# Antibody replacements against a DUF123 domain-containing protein

The site on this DUF123 domain-containing protein from Alphaproteobacteria mixes charge with nonpolar surface. Arginines and lysines crowd its helices and loops, alongside prolines, aromatic rings and a few aspartates. A binder, here an antibody Fv, must cover this surface while compensating the charged groups for the water they lose.

Target sequence: MARPQFHSCADEIPALGGAYLLLLRLQRSLRPDLKAFANLRLMPGWYVYCGSAYGPGGMRARLKRHLAPQKAPRWHVDHLSLAASTRIAVPVPGGSECTLFAALSSAPDFSIPAPGFGSSDCRRCASHLLLFRTVS

Starting Fv sequence: VH: QVKLVESGGGVVQPGRSLRLSCEASGFTVSDHYMHWVRQAPGKGLEWVAVITYNSGKKYYADSVKGRFTISRDNSKNTVFMQMDSLRAEDTAVYYCHREDFEEDSLSSYWGQGTLVTVSS VL: DIQMTQSPSTLSASVGDRVTITCRASQFIADELAWYQQKPGKAPKLLIYKASTLDSGVPSRFSGSGSETHFTLTISSLQPDDVATYYCQEYYTTKVTFGQGTKVEIK

Structure prediction before any mutation:
């Protein structure tokens, strides 16, 4: 990825196929209403969700949805984005969500707070959600 | 093996009440979003209500809000709709509908429907 | 609340014709649009979800396209078994909404 572009709205995001990062800040802990994660509690902090959008409308349509303040919580990540105080999208034209996840998860700054989160159709990734660790 | 069976329909006068039931088999109703969808004779599909899984939040179409109540009884694996203050425009076949949405996939299961007729 | 508008209301075509039905949303719904087929006396049957993904067992002559607010269902070669009413449905919000339906007939 040449230079990352950070978006708080989708107006300038291209309708191309690609991957993306969704940066989400939680100011309060969250217990998402998800049957697969009934015991999960997400602590306050910055989260990164890795996804892709190669379907209709590409990254623009997908990221416009993720940044929207009103929607049915259909995706795992919707539970976070609806509760987030800050939502930022980073498009990666032509990219792969698994490549983005692998790169970020290999860094010591990130942890996997919810194995299996957002990766039900992915065979290679342990998760699509990362928590940015605060330095102690 | 998923099966939904609606019951409780019938003919009633305006202003009266009915209670619809949707008995589920092959799955647990509290694990899914459960909807009621109606279809007036010769007309299109109209969404009526939903009860969400786990926490059981309830949402209603404006045309029925305040008159209809969706609920469930997990011990009977059954979803209900209490219909009060019925009107002629409530005449329809009422379908129970299970919608499974998980990330990028959607599954849709429907019962055969139960007819409610509101007439004097 | 989201309003879903289908056109046309009724469509007559010959066997083998390409048929297109459109559905417009009153606001952004991303790709969260399903198409249902309903035959008389039967419950609706899911054909397409996520605007363009065919449900299992649906013939490949059915296809969907569109995003955001404008969507289409296409039958590439109409067959007698396709005589039915077709509905679009948004599931972007928890209060899902159906279009008013399009009745497809054979000439």
């Amino acid at each position: 990825m040449a230079r990352p572009q950070f978006h708080s709205c989708a107006d300038e995001i291209p309708a191309l196929g690609g991957a993306y990062l969704l940066l989400l800040r939680l100011q309060r802990s969250l217990r998402p209403d998800l049957k697969a994660f009934a015991n999960l509690r997400l602590m306050p902090g910055w989260y990164v969700y890795c996804g892709s959008a190669y379907g209709p409308g590409g990254m623009r349509a997908r990221l416009k949805r993720h940044l929207a303040p009103q929607k049915a919580p259909r995706w795992h990540v919707d539970h976070l984005s609806l509760a987030a105080s800050t939502r930022i999208a980073v498009p990666v034209p032509g990219g792969s969500e698994c490549t983005l996840f692998a790169a970020l998860s290999s860094a010591p700054d990130f942890s996997i707070p919810a194995p299996g989160f957002g990766s039900s159709d992915c065979r290679r990734c342990a998760s699509h959600l990362l928590l940015f660790r605060t330095v102690s | 093996q998923v099966k939904l069976v609606e019951s409780g329909g019938g003919v009633v006068q305006p202003g009266r009440s009915l209670r619809l039931s949707c008995e589920a088999s092959g799955f647990t109703v509290s694990d899914h979003y459960m909807h009621w969808v109606r279809q007036a004779p010769g007309k299109g599909l109209e969404w009526v209500a939903v009860i969400t899984y786990n926490s059981g939040k309830k949402y209603y179409a404006d045309s029925v809000k305040g008159r209809f109540t969706i609920s469930r009884d997990n011990s009977k694996n059954t979803v209900f709709m209490q219909m009060d203050s019925l009107r002629a425009e409530d005449t329809a076949v009422y379908y129970c509908h299970r919608e499974d949405f998980e990330e990028d996939s959607l599954s849709s299961y429907w019962g055969q429907g139960t007819l409610v007729t509101v007439s004097s | 609340d989201i309003q879903m508008t289908q056109s046309p209301s009724t469509l007559s075509a010959s066997v083998g014709d390409r048929v297109t039905i459109t559905c417009r949303a009153s606001q952004f719904i991303a790709d969260e649009l399903a198409w249902y087929q309903q035959k008389p006396g039967k419950a609706p049957k899911l054909l397409i979800y996520k605007a363009s993904t065919l449900d299992s067992g649906v013939p490949s002559r059915f296809s969907g396209s569109g995003s955001e607010t404008h969507f289409t269902l296409t039958i590439s070669s109409l067959q007698p078994d396709d005589v039915a009413t077709y509905y679009c449905q948004e599931y972007y919000t928890t209060k899902v909404t159906f279009g008013q339906g399009t009745k497809v007939e054979i000439k």

All structures and outcomes here are computed, and none is measured in a laboratory. Residues are numbered sequentially along each chain, without an antibody numbering scheme. Each variant is made from, and compared with, the best design so far.

## Light-chain F28Y

With light-chain F28Y, predicted affinity falls. Phe28, in CDR-L1, rests against the target's helical residues Ala61, Lys64 and Arg65. Tyrosine adds only a hydroxyl, which may be costly to bury there, but the variant cannot be placed reliably, so its contacts are unknown. Phenylalanine stays.

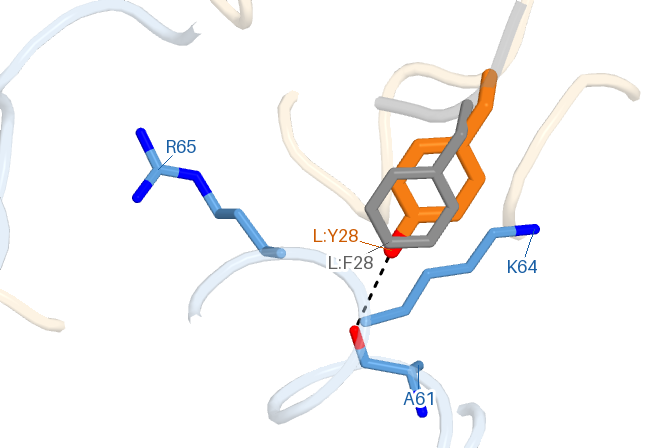
Light-chain F28Y is shown with the old side chain in gray, the new one in orange, and target Ala61, Lys64 and Arg65 in blue. Throughout, dashed lines are the polar contacts of just the one model drawn; the text counts only contacts that most of the models share.

## Light-chain E32V

Light-chain E32V is predicted to destabilize the complex severely. Glu32 of CDR-L1 lies against target Arg65, forms a salt bridge with it and hydrogen-bonds to target Trp75. Valine can supply neither polar interaction, which probably explains why no dependable binding geometry emerges. Glutamate is retained.

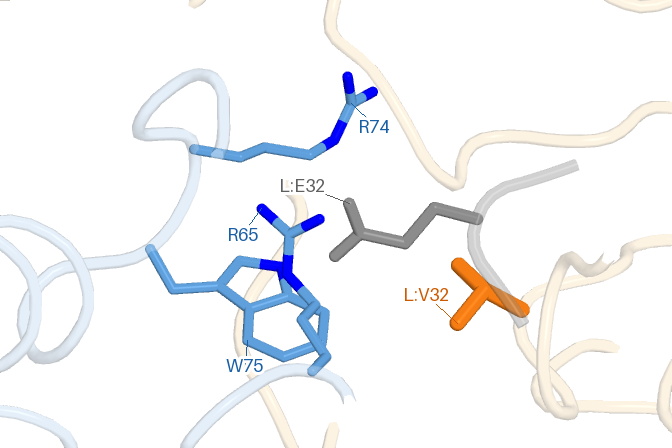
Light-chain E32V appears beside target Arg65, Arg74 and Trp75.

## Light-chain Y92R

The light-chain Y92R variant ranks far worse and is dropped. In CDR-L3, Tyr92 leans on target Arg65 while its backbone hydrogen-bonds to that of target Ala72. The variant's placement is uncertain, but trading a ring for a positive charge plausibly brings repulsion in this basic region.

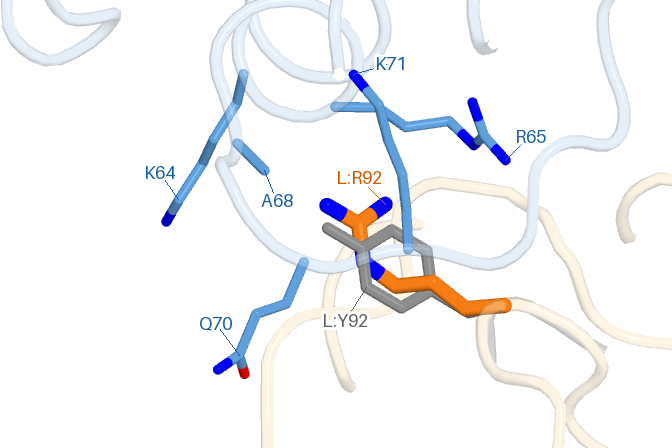
Light-chain Y92R is overlaid on the earlier design's pose, near target Lys64, Arg65, Ala68, Gln70 and Lys71.

## Light-chain A30V

The modelled interface deteriorates sharply with light-chain A30V. Ala30 of CDR-L1 sits against target Arg65, possibly with too little room for a branched side chain, although the variant yields no trustworthy structure to confirm this. Alanine is kept.

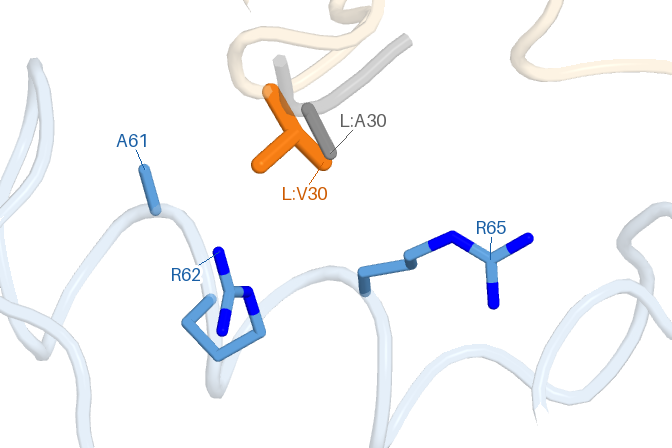
Light-chain A30V is drawn with target Ala61, Arg62 and Arg65.

## Heavy-chain E103Y

Heavy-chain E103Y leaves predicted affinity about the same. Glu103, in CDR-H3, contacts target Trp75, His76 and Gly118, and hydrogen-bonds to the backbone and side chain of His76. Tyrosine instead meets target Ser120, and heavy-chain Phe101 loses its contact with target Trp75. The contacts do not explain why these losses cost so little. The replacement is not carried forward.

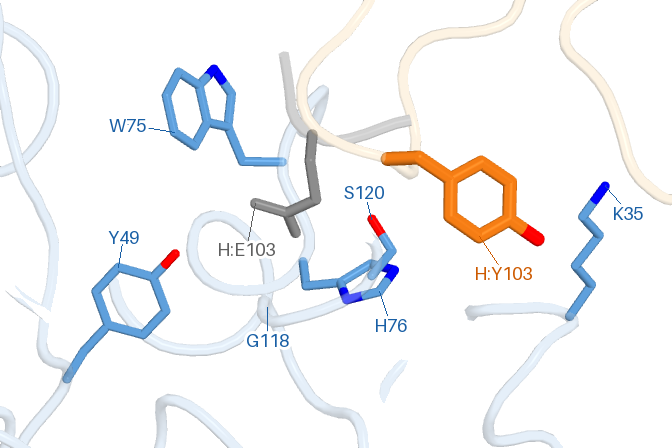
Heavy-chain E103Y is shown among target residues including Trp75, His76, Gly118 and Ser120.

## Light-chain F28D

Light-chain F28D is predicted to impair binding greatly, and the variant has no reliable pose. Although aspartate complements the charge of target Lys64 and Arg65, it probably cannot replace the ring's packing against those residues and Ala61. Phenylalanine remains.

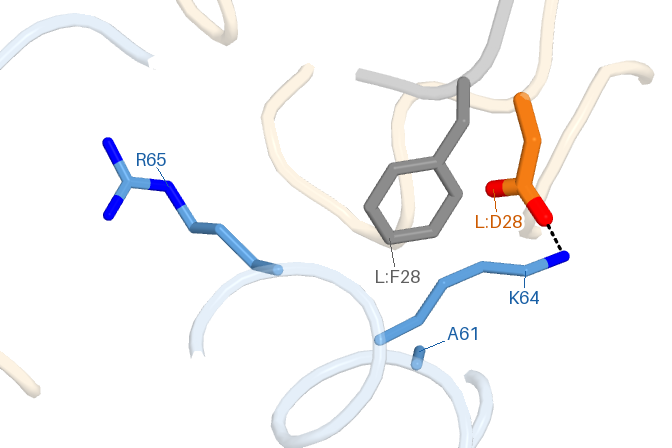
Light-chain F28D appears with target Ala61, Lys64 and Arg65.

## Light-chain V96Q

The light-chain V96Q variant ranks about level with the best design so far. Valine and glutamine at this CDR-L3 position both only graze target Arg74, so the added amide apparently finds nothing useful to do. Valine stays.

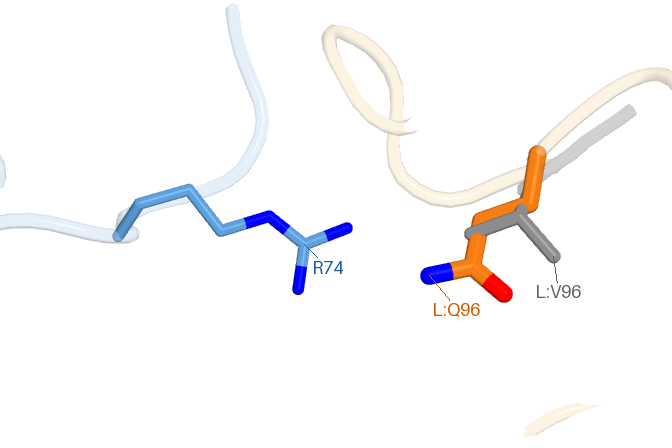
Light-chain V96Q is shown beside target Arg74.

## Light-chain A30D

Predicted affinity falls with light-chain A30D, which is discarded. Aspartate could in principle pair with target Arg65, which alanine touches, but no well-defined complex results. Together with A30V, this suggests that small size matters more here than complementary charge.

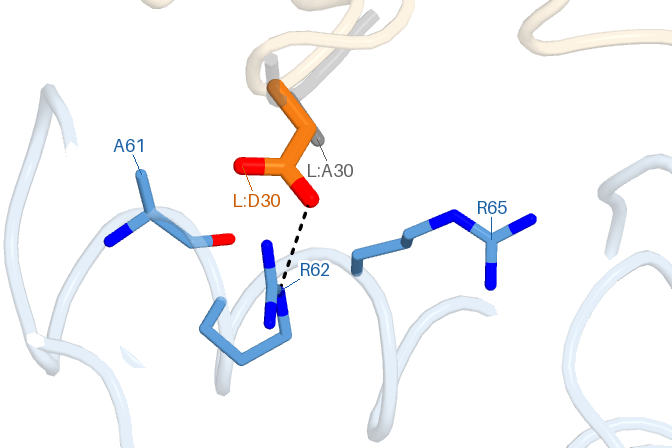
Light-chain A30D is drawn near target Ala61, Arg62 and Arg65.

## Light-chain F28L

Light-chain F28L ranks far worse and is set aside. Leucine remains nonpolar, yet the variant cannot be positioned with confidence. Since tyrosine costs less than leucine or aspartate, the surface of target Ala61, Lys64 and Arg65 seems to prefer a flat aromatic ring.

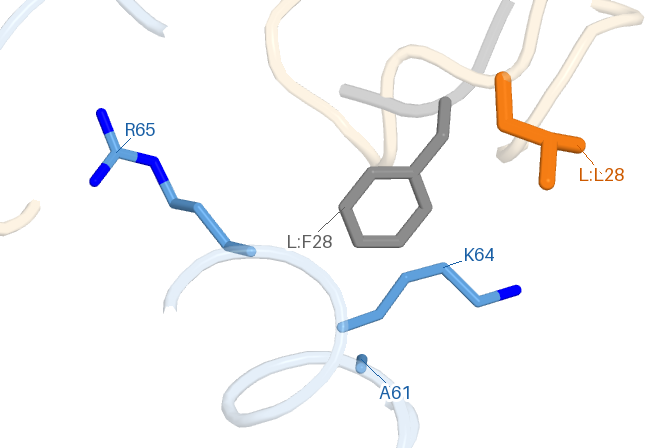
Light-chain F28L is shown with target Ala61, Lys64 and Arg65.

## Light-chain T94L

Light-chain T94L makes no appreciable difference to predicted binding. Thr94 of CDR-L3 scarcely reaches target Ala72 and Pro73, whereas leucine settles against both. Added contact alone evidently need not bring a gain, and threonine is retained.

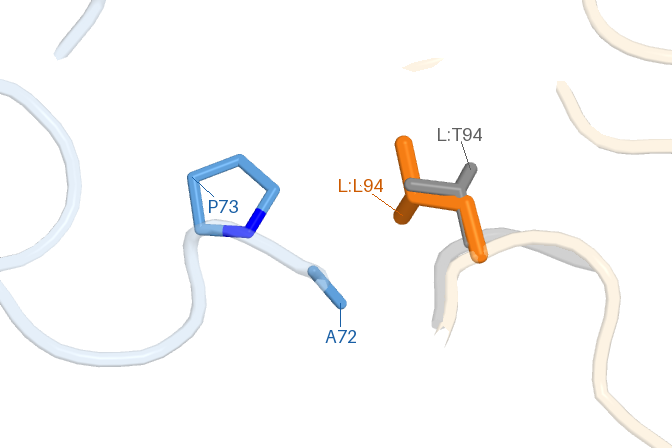
Light-chain T94L appears beside target Ala72 and Pro73.

## Heavy-chain F101W

Heavy-chain F101W is predicted to destabilize the complex. Phe101 of CDR-H3 lies against target Arg74 and Trp75. The larger indole may not fit the same space, though the variant's geometry is too uncertain to tell. The starting sequence remains the best design so far.

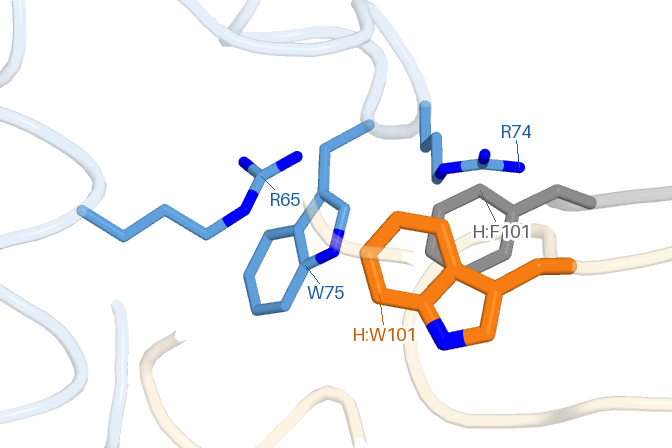
Heavy-chain F101W is drawn with target Arg65, Arg74 and Trp75.

## Light-chain Y92F

With light-chain Y92F, predicted affinity rises, and the replacement is carried forward. Phenylalanine preserves both the packing against target Arg65 and the backbone hydrogen bond with target Ala72. These unchanged contacts do not explain the gain, though a ring without a hydroxyl may be easier to bury.

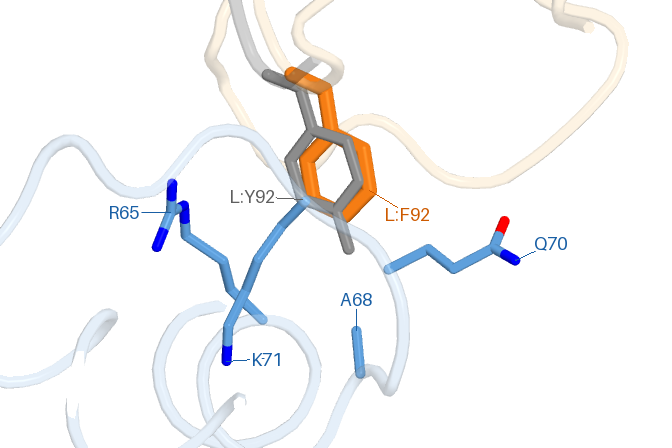
Light-chain Y92F is shown near target Arg65, Ala68, Gln70 and Lys71.

## Light-chain F92L

The modelled interface deteriorates with light-chain F92L. Leucine still touches target Arg65 and keeps the backbone bond with Ala72, but elsewhere heavy-chain Tyr53 loses contact with target Leu34. A flat ring may cover the arginine and seat the antibody better than either leucine or arginine can. Phe92 stays.

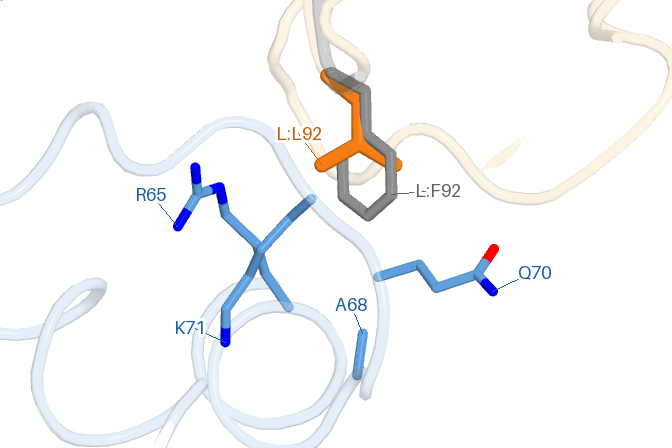
Light-chain F92L appears with target Arg65, Ala68, Gln70 and Lys71.

## Light-chain D31F

Light-chain D31F is predicted to improve binding greatly. Asp31 of CDR-L1 forms a salt bridge with target Arg62 in the starting model, but has no consistent partner in the best design so far. Phenylalanine nestles against target Pro56, Ala61, Arg62 and Trp75. Elsewhere, light-chain Ala51 gains contact with target Pro56, and heavy-chain Tyr53 gains a hydrogen bond to the backbone of target Pro73. The ring probably fills a largely nonpolar patch that aspartate leaves unused, helping both chains settle. D31F is carried forward with Y92F.

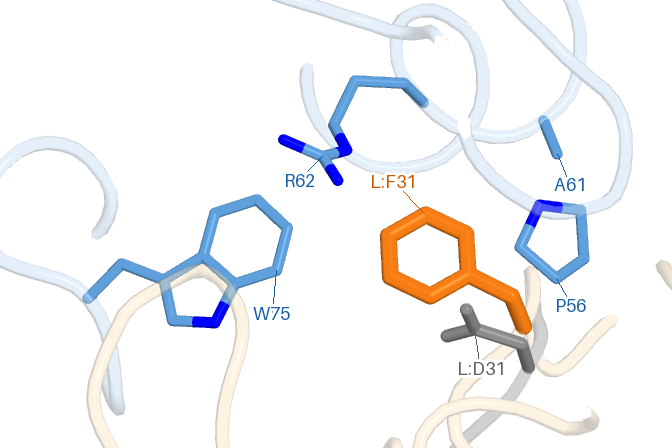
Light-chain D31F is drawn among target Pro56, Ala61, Arg62 and Trp75.

## Light-chain Y91I

The light-chain Y91I variant ranks worse. Tyr91 of CDR-L3 holds target Arg74 through both packing and a backbone hydrogen bond, and isoleucine keeps only the bond. The loss probably reflects the missing aromatic surface against the arginine, and tyrosine is kept.

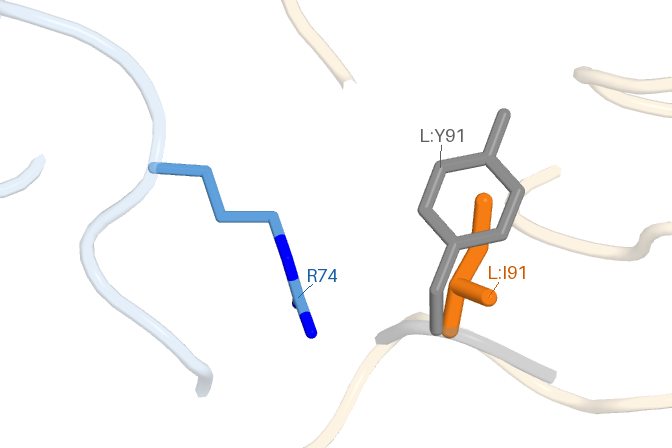
Light-chain Y91I is shown beside target Arg74.

## Heavy-chain T52R

Heavy-chain T52R is predicted to stabilize the complex and is adopted. Thr52 of CDR-H2 makes no persistent target contact, whereas the longer arginine forms a salt bridge with target Asp33. Heavy-chain Tyr33 also gains a hydrogen bond to the backbone of target Pro73, while heavy-chain Tyr53 loses contact with target Leu34. The new polar interactions appear to outweigh that loss.

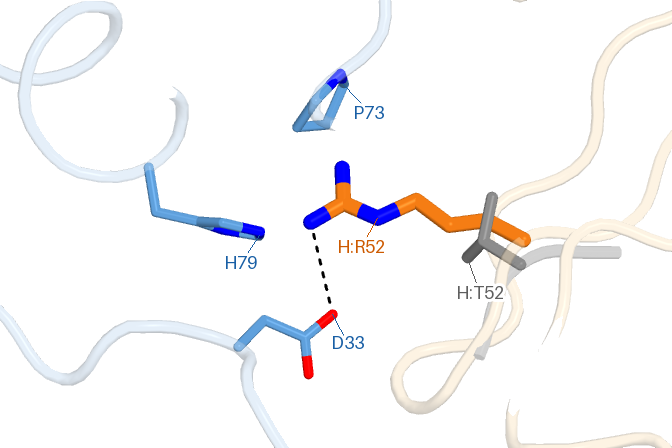
Heavy-chain T52R appears with target Asp33, Pro73 and His79.

## Light-chain Y92F and D31F with heavy-chain T52R

The best design overall combines these three replacements. It ranks far better than the start, and its interface is predicted with confidence.

Final Fv sequence: VH: QVKLVESGGGVVQPGRSLRLSCEASGFTVSDHYMHWVRQAPGKGLEWVAVIRYNSGKKYYADSVKGRFTISRDNSKNTVFMQMDSLRAEDTAVYYCHREDFEEDSLSSYWGQGTLVTVSS VL: DIQMTQSPSTLSASVGDRVTITCRASQFIAFELAWYQQKPGKAPKLLIYKASTLDSGVPSRFSGSGSETHFTLTISSLQPDDVATYYCQEYFTTKVTFGQGTKVEIK

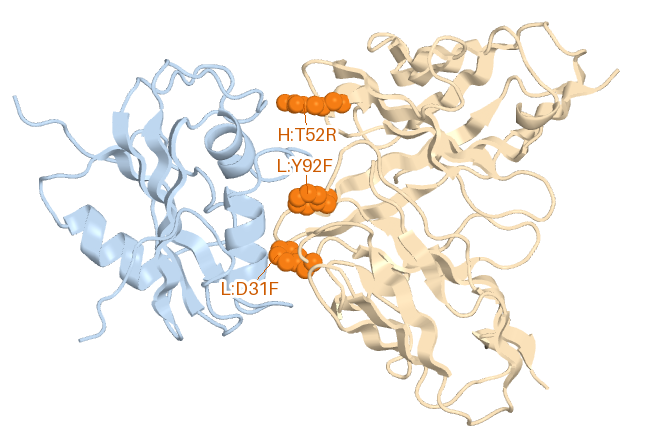
The final complex shows the target in pale blue and the binder in pale orange, with light-chain Phe31 and Phe92 and heavy-chain Arg52 as orange spheres.

The predictions favor aromatic rings against this target's basic side chains, whose carbon stems and flat guanidinium groups offer packing surface. Phenylalanine is the preferred residue among those tried at light-chain positions 28 and 92, around target Arg65, and at light-chain 31, against the patch formed by target Pro56, Ala61, Arg62 and Trp75. Light-chain Tyr91 suits target Arg74, while light-chain position 30 favors a small alanine.

Charge is favored where it has a definite partner, as with light-chain Glu32 and target Arg65, or heavy-chain Arg52 and target Asp33. The final model also pairs heavy-chain Asp31, Glu99 and Glu103 with target Lys35, Arg74 and Arg62, respectively, and light-chain Glu68 with target Arg60 and Lys64, although no variant isolates the value of those bridges.

The predictions disfavor removing the rings at light-chain 28, 91 and 92, removing the acid at light-chain 32, and enlarging light-chain Ala30 or heavy-chain Phe101. They also argue against adding acids merely because the site is basic: at light-chain 28, 30 and 31, a nonpolar side chain of suitable shape ranks better than aspartate.